# Nanobody mutations against the S4 RNA-binding domain of uS4

A binder at this site must cover greasy helical side chains while satisfying the polar backbone and acidic residues of a neighbouring strand. The target is the S4 RNA-binding domain of small ribosomal subunit protein uS4 from *Opitutus terrae*, and the binder is a nanobody. All structures and outcomes here are a model's predictions, plausible but untested by experiment.

Target: TRLDSVVYLLGLAKSRAAARQFVNHGHIRVNGHKVDIASYNVKAGDEIEVKNSPASRQLATRCLEENRIRNVP

Starting nanobody: QVQLVESGGGLVQAGGSLRLSCAASGRTFIILAMGWFRQAPGKERDIVAAIVWDNGITYYADSVKGRFTISRDNAKNTVYLQMNSLKPEDTAVYYCNAKLEQEYSPDYPDSWGQGTQVTVSS

This is the structural model for those sequences.
Amino acid sequence: TRLDSVVYLLGLAKSRAAARQFVNHGHIRVNGHKVDIASYNVKAGDEIEVKNSPASRQLATRCLEENRIRNVP
Amino acid sequence: QVQLVESGGGLVQAGGSLRLSCAASGRTFIILAMGWFRQAPGKERDIVAAIVWDNGITYYADSVKGRFTISRDNAKNTVYLQMNSLKPEDTAVYYCNAKLEQEYSPDYPDSWGQGTQVTVSS
Repeated sequence: TRLDSVVYLLGLAKSRAAARQFVNHGHIRVNGHKVDIASYNVKAGDEIEVKNSPASRQLATRCLEENRIRNVP
Repeated sequence: QVQLVESGGGLVQAGGSLRLSCAASGRTFIILAMGWFRQAPGKERDIVAAIVWDNGITYYADSVKGRFTISRDNAKNTVYLQMNSLKPEDTAVYYCNAKLEQEYSPDYPDSWGQGTQVTVSS
């Protein structure tokens, strides 16, 4: 499974294109090791981490959450 | 039409444990991933943990790593969050989230539950 697809599915990025950029810019670790290759093959049971950037994690999911939280009727 | 129903929240003392559950039900859907987010009063909603459904790849926020465990039961379309060593800072409304594939509509917004309150007293 491609790392950029995993990043998208986990909700760390709002689109597949954003997920690819998030990986390419070095924001992602797999089992504790930085991986910046979007096509990296992630294996079953691997653990994904975001490098030292809580704001980047929030930004990656922000548009969906903001719409639901701030605009929920 | 898919519903996410959370359960397992409540009041617990610091150091205690809770187990959250979230079941997806409804018309035809394929679960791609599920996870948990939380929102404390006056704060933004933050991701807590997530799991890719078909292969078990996980993510945990740094603040909960080593204390919380996400897991899934494919047969029940249910995701769980085991929360151990709870701290007052974990107090929040916890929301279940699902990324679903529904009948040729891959760009649908994520599905969200209504939330379950977790309160950790010191």

Numbering is sequential along each chain, without an antibody scheme. Mutations are always in the binder, and each trial builds on the running best, initially the starting nanobody.

## 1. L32Y and Y59R

L32Y in CDR1 with Y59R in CDR2 is predicted to impair binding severely. Binder L32 originally rests on target L9, and binder Y59 spans target L10, L12 and I48 to V50. The variant has no reliable pose. Added bulk or charge may disrupt these largely hydrophobic contacts.

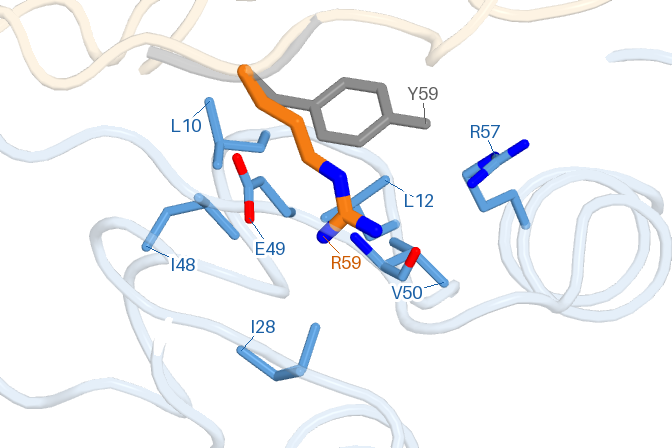
Y59R overlaid on the earlier pose near target L10, L12 and I48, with the old side chain gray, the new orange and target residues blue. Here and below, any dashes link polar atoms that lie close in one sampled model; a bond that most other predictions lack is treated as absent in the text.

## 2. A50Y and K99V

A50Y in CDR2 with K99V in CDR3 ranks far lower. Before mutation, binder A50 meets target L10, and binder K99 lies against target Y8 and L9. The model cannot place the variant confidently. Tyrosine may overfill the alanine's space, or valine may lack lysine's reach.

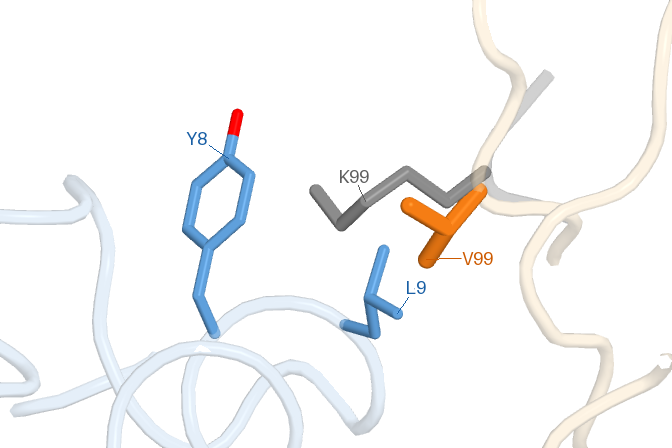
K99V overlaid on the earlier pose beside target Y8 and L9.

## 3. G56D

G56D in CDR2 is predicted to improve binding and enters the running best. Both glycine and aspartate only graze target G45 and D46, and binder K65 stops packing against target E49. These contacts do not explain the gain.

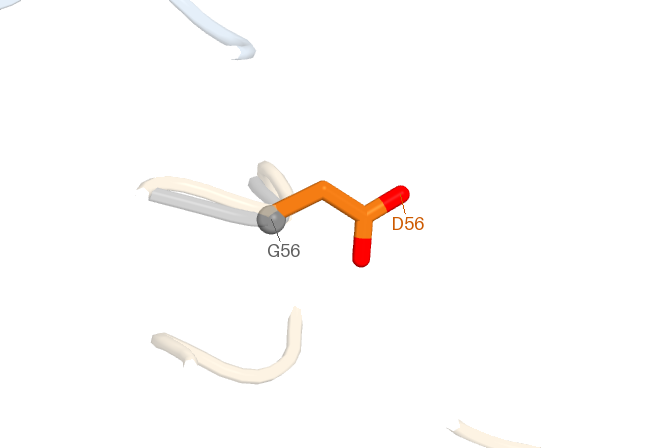
G56D, with no target residue near enough to draw.

## 4. T58R and Y59V

The CDR2 pair T58R and Y59V comes out ahead in the prediction, and both are kept. Arginine preserves the backbone hydrogen bonds to target D46 and I48 and adds packing against acidic target E47. Valine retains only target L10 and I48 from the tyrosine's broad footprint.

The pose shifts, and binder framework residue Y60 gains backbone hydrogen bonds to target I48 and V50. A smaller residue 59 may let the backbones pair more closely, although neither mutation is tested alone.

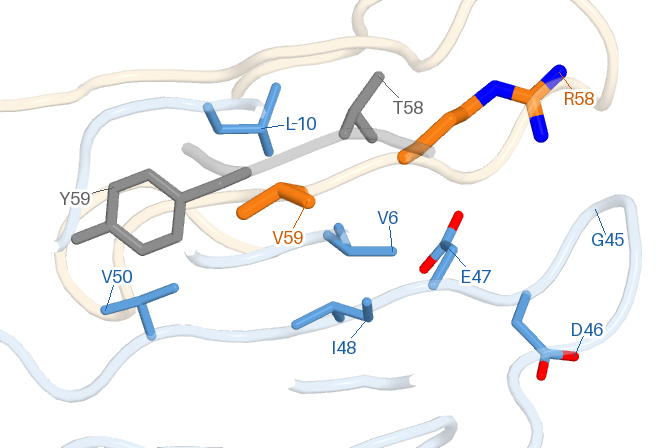
T58R and Y59V with target L10, E47 and I48.

## 5. N55Y and I57F

Together, N55Y and I57F in CDR2 are far inferior by the score. In the running best, binder N55 hydrogen-bonds to target T1 and, through its backbone, to target G45, while binder I57 nestles against target V42, K43 and I48. No dependable pose emerges, perhaps because two aromatic rings crowd this corner.

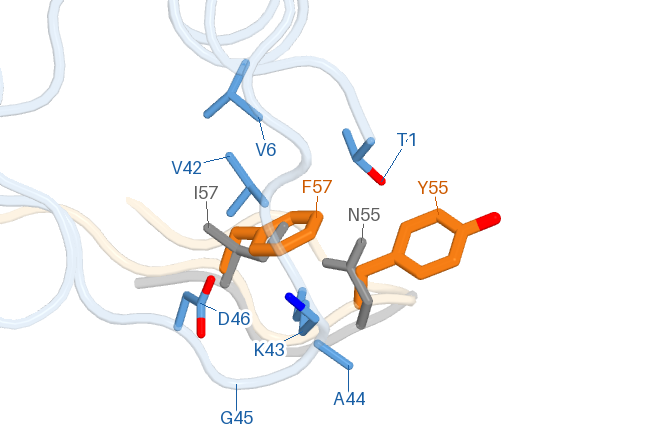
N55Y and I57F overlaid on the earlier pose near target T1, V42 and G45.

## 6. R58L and V59I

R58L with V59I ranks lower. Leucine keeps the backbone bonds and the contact with target E47, and isoleucine additionally reaches target V6. However, the pose moves, bringing binder R45 near the like-charged target R68. That repulsion, or the loss of positive charge beside target E47, may outweigh the extra packing.

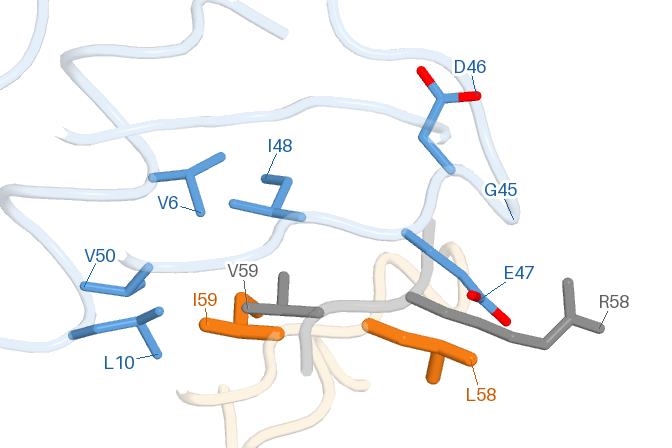
R58L and V59I with target V6, L10, E47 and I48.

## 7. D56S and I57M

D56S with I57M is predicted to be very harmful. Binder D56 has little target contact to lose, whereas binder I57 packs against target V42, K43 and I48. Flexible methionine may fit less well than branched isoleucine, but the pose is too uncertain to tell.

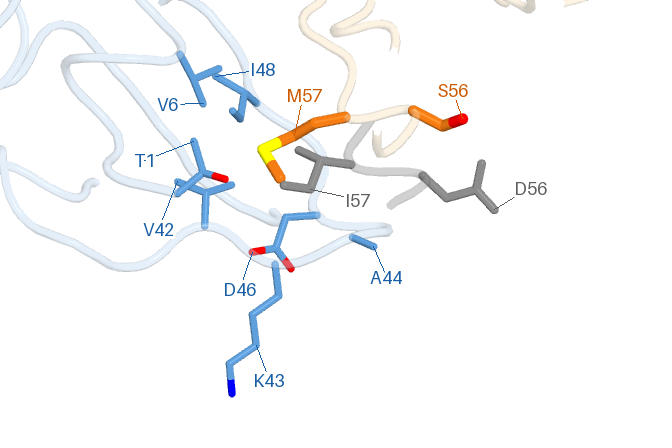
D56S and I57M near target V42, K43 and I48.

## 8. A50I and R58L

A50I with R58L comes out far behind in the prediction. Both new residues keep their predecessors' partners, yet binder A33 and K99 lose target L9, and binder I47 loses target L12. Isoleucine against target L10 may prop the surfaces apart, though the leucine could also contribute.

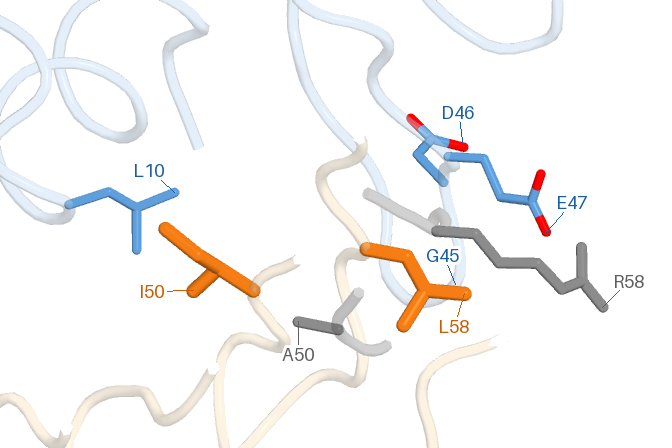
A50I and R58L with target L10 and E47.

## 9. N55V and R58I

N55V with R58I ranks much lower, and its placement is unresolved. Valine cannot form a side-chain hydrogen bond with target T1, and isoleucine offers no charge to target E47. Either loss could matter.

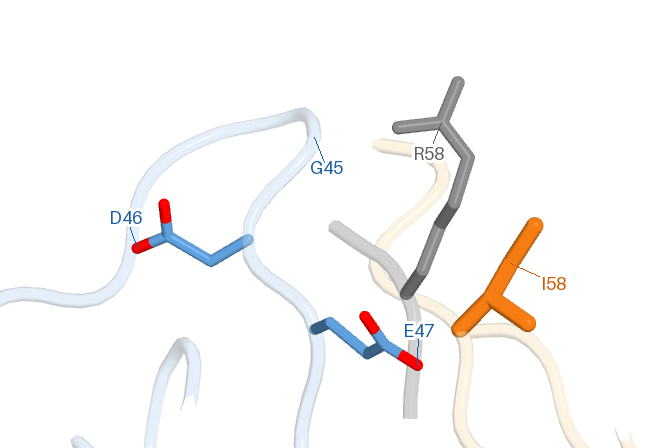
R58I beside target G45, D46 and E47.

## 10. F29S and E101R

F29S in CDR1 with E101R in CDR3 is superior by the score, and both join the running best. Neither position touches the target steadily, before or after. Elsewhere, the backbone of binder P106 gains a hydrogen bond to target R16, binder D107 gains one to target Y8, and binder D62 packs against target V50. The benefit is probably indirect, perhaps through the shape of CDR3.

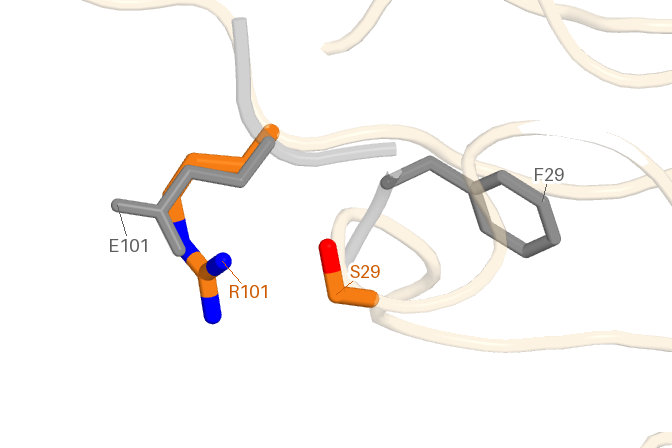
F29S and E101R, with no target residue near enough to draw.

## 11. K99L

K99L is predicted to impair binding greatly. Leucine still contacts target L9 and L10, but the hydrogen bonds from binder P106 and D107 disappear, as does the contact between binder A33 and target L9. Lysine's length or charge may help organise CDR3, even beside a hydrophobic patch.

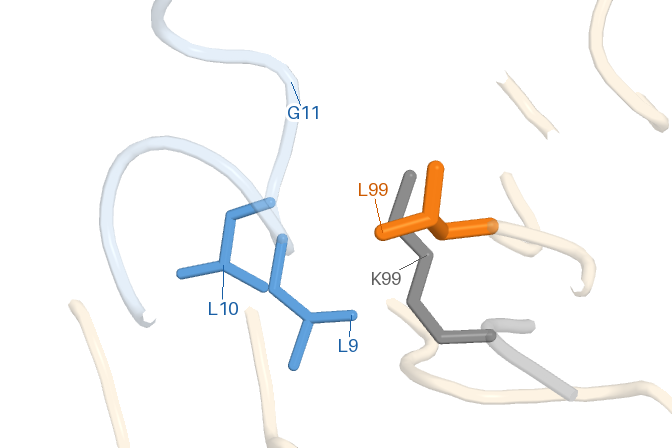
K99L beside target L9, L10 and G11.

## 12. V52P

V52P in CDR2 is much inferior by the score. Proline touches target L10 where valine touched target L9. Binder N55 loses its hold on target A44 and G45, and binder R58 loses the salt bridge it makes with target E47 in the running best. Proline's constrained backbone probably distorts the loop.

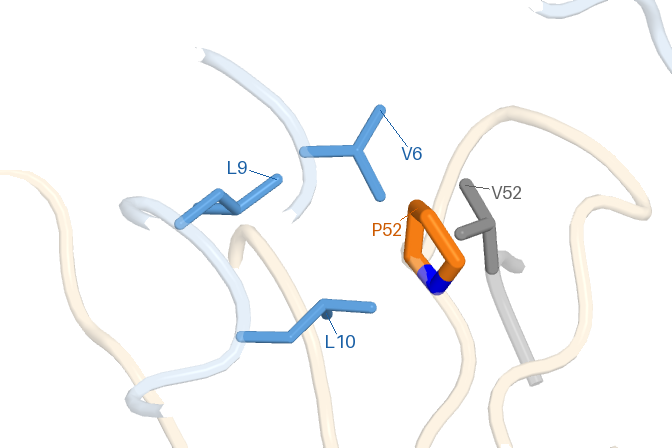
V52P beside target V6, L9 and L10.

## 13. K99E

K99E is predicted to be strongly harmful. Glutamate keeps contact with target L9 and L10, but the pose shifts, the bonds from binder P106 and D107 break, and binder Y108 leaves target Y8. As with leucine, retaining local packing appears insufficient to hold CDR3 in place.

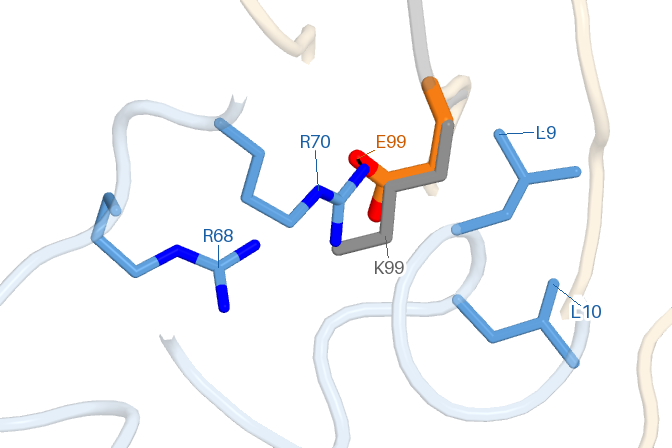
K99E near target L9, L10, R68 and R70, with the old binder laid onto the new pose.

## 14. D56Q and D107K

D56Q with D107K comes out behind in the prediction. Residue 56 remains peripheral, while lysine gives up aspartate's hydrogen bond to target Y8 and merely brushes target R70. Binder P106 and Y108 also lose their helix contacts, suggesting that the charge reversal dislodges CDR3.

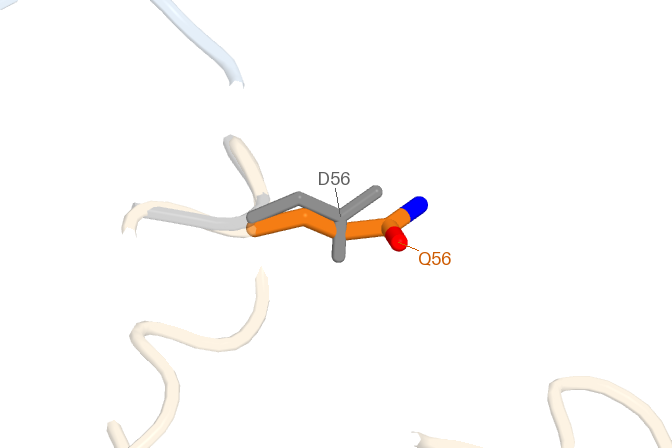
D56Q, with the old binder laid onto the new pose and no target residue near enough to draw.

## 15. N55M and V59Y

N55M with V59Y ranks far lower. Methionine packs against target T1 instead of hydrogen-bonding to it, and tyrosine recovers its broad footprint. The pose shifts, costing binder Y60 both backbone bonds and binder R58 its salt bridge. This fits the inference that bulk at 59 obstructs strand pairing, though methionine may share responsibility.

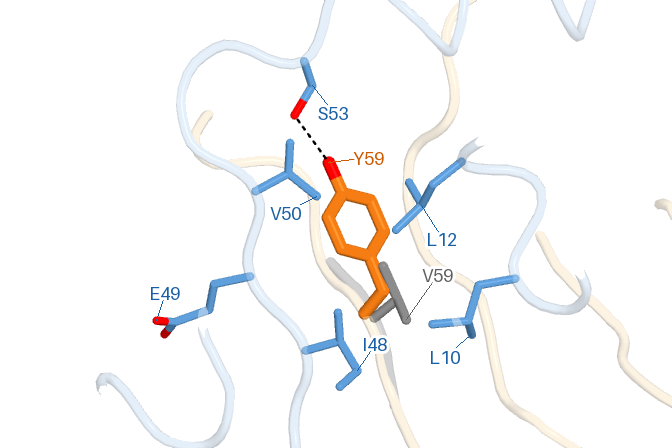
V59Y near target L10, L12 and I48 to V50, with the old binder laid onto the new pose.

## 16. Y108I

Y108I in CDR3 is predicted to be harmless but no real advance, so tyrosine stays. Isoleucine packs against the same target residues, Y8 and L9. The hydrogen bonds from binder P106 and D107 vanish, so their loss alone may not explain the penalties at position 99.

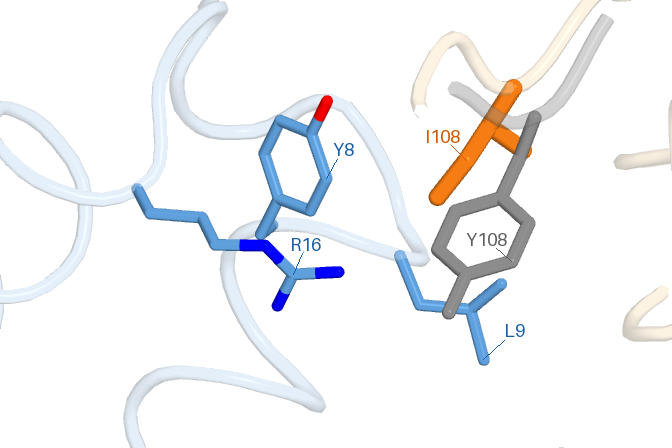
Y108I with target Y8, L9 and R16.

## The resulting design

The best design overall comes from trial 10 and carries F29S, G56D, T58R, Y59V and E101R. It ranks far higher than the start, with moderate confidence in its modelled interface.

Final nanobody: QVQLVESGGGLVQAGGSLRLSCAASGRTSIILAMGWFRQAPGKERDIVAAIVWDNDIRVYADSVKGRFTISRDNAKNTVYLQMNSLKPEDTAVYYCNAKLRQEYSPDYPDSWGQGTQVTVSS

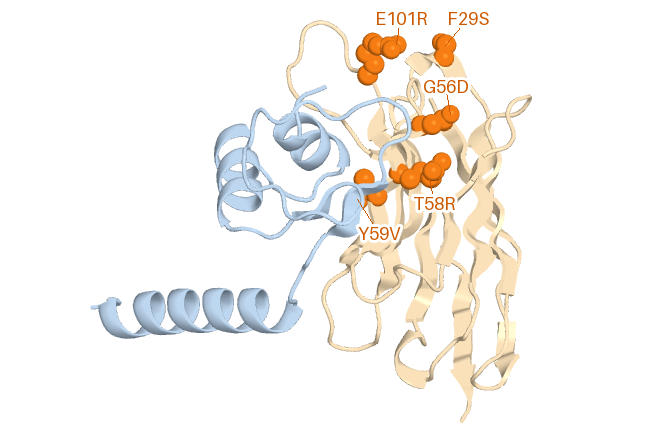
The whole final complex, with the target pale blue, the binder pale orange and side chains that differ from the start as orange spheres.

## What this target wants

The predictions favor backbone pairing of binder residues 58, 60 and 62 with target D46 to V50, with binder R58 and K65 complementing target E47. They also favor compact hydrophobic residues at binder positions 32, 33, 50, 52 and 59 over target L9 and L10. Binder N55 supplies a hydrogen bond to target T1, and binder I57 packs against target V42 and I48. In CDR3, lysine is preferred at 99, while 108 accepts either tyrosine or isoleucine. The noncontacting binder residues S29 and R101, taken together, and the peripheral D56 are also favored.

The clearest changes to avoid are proline at 52 and leucine or glutamate at 99. Added bulk at 50, 55, 57 or 59, loss of the charge at 58 and charge reversal at 107 also look unfavorable, although that evidence comes only from paired mutations.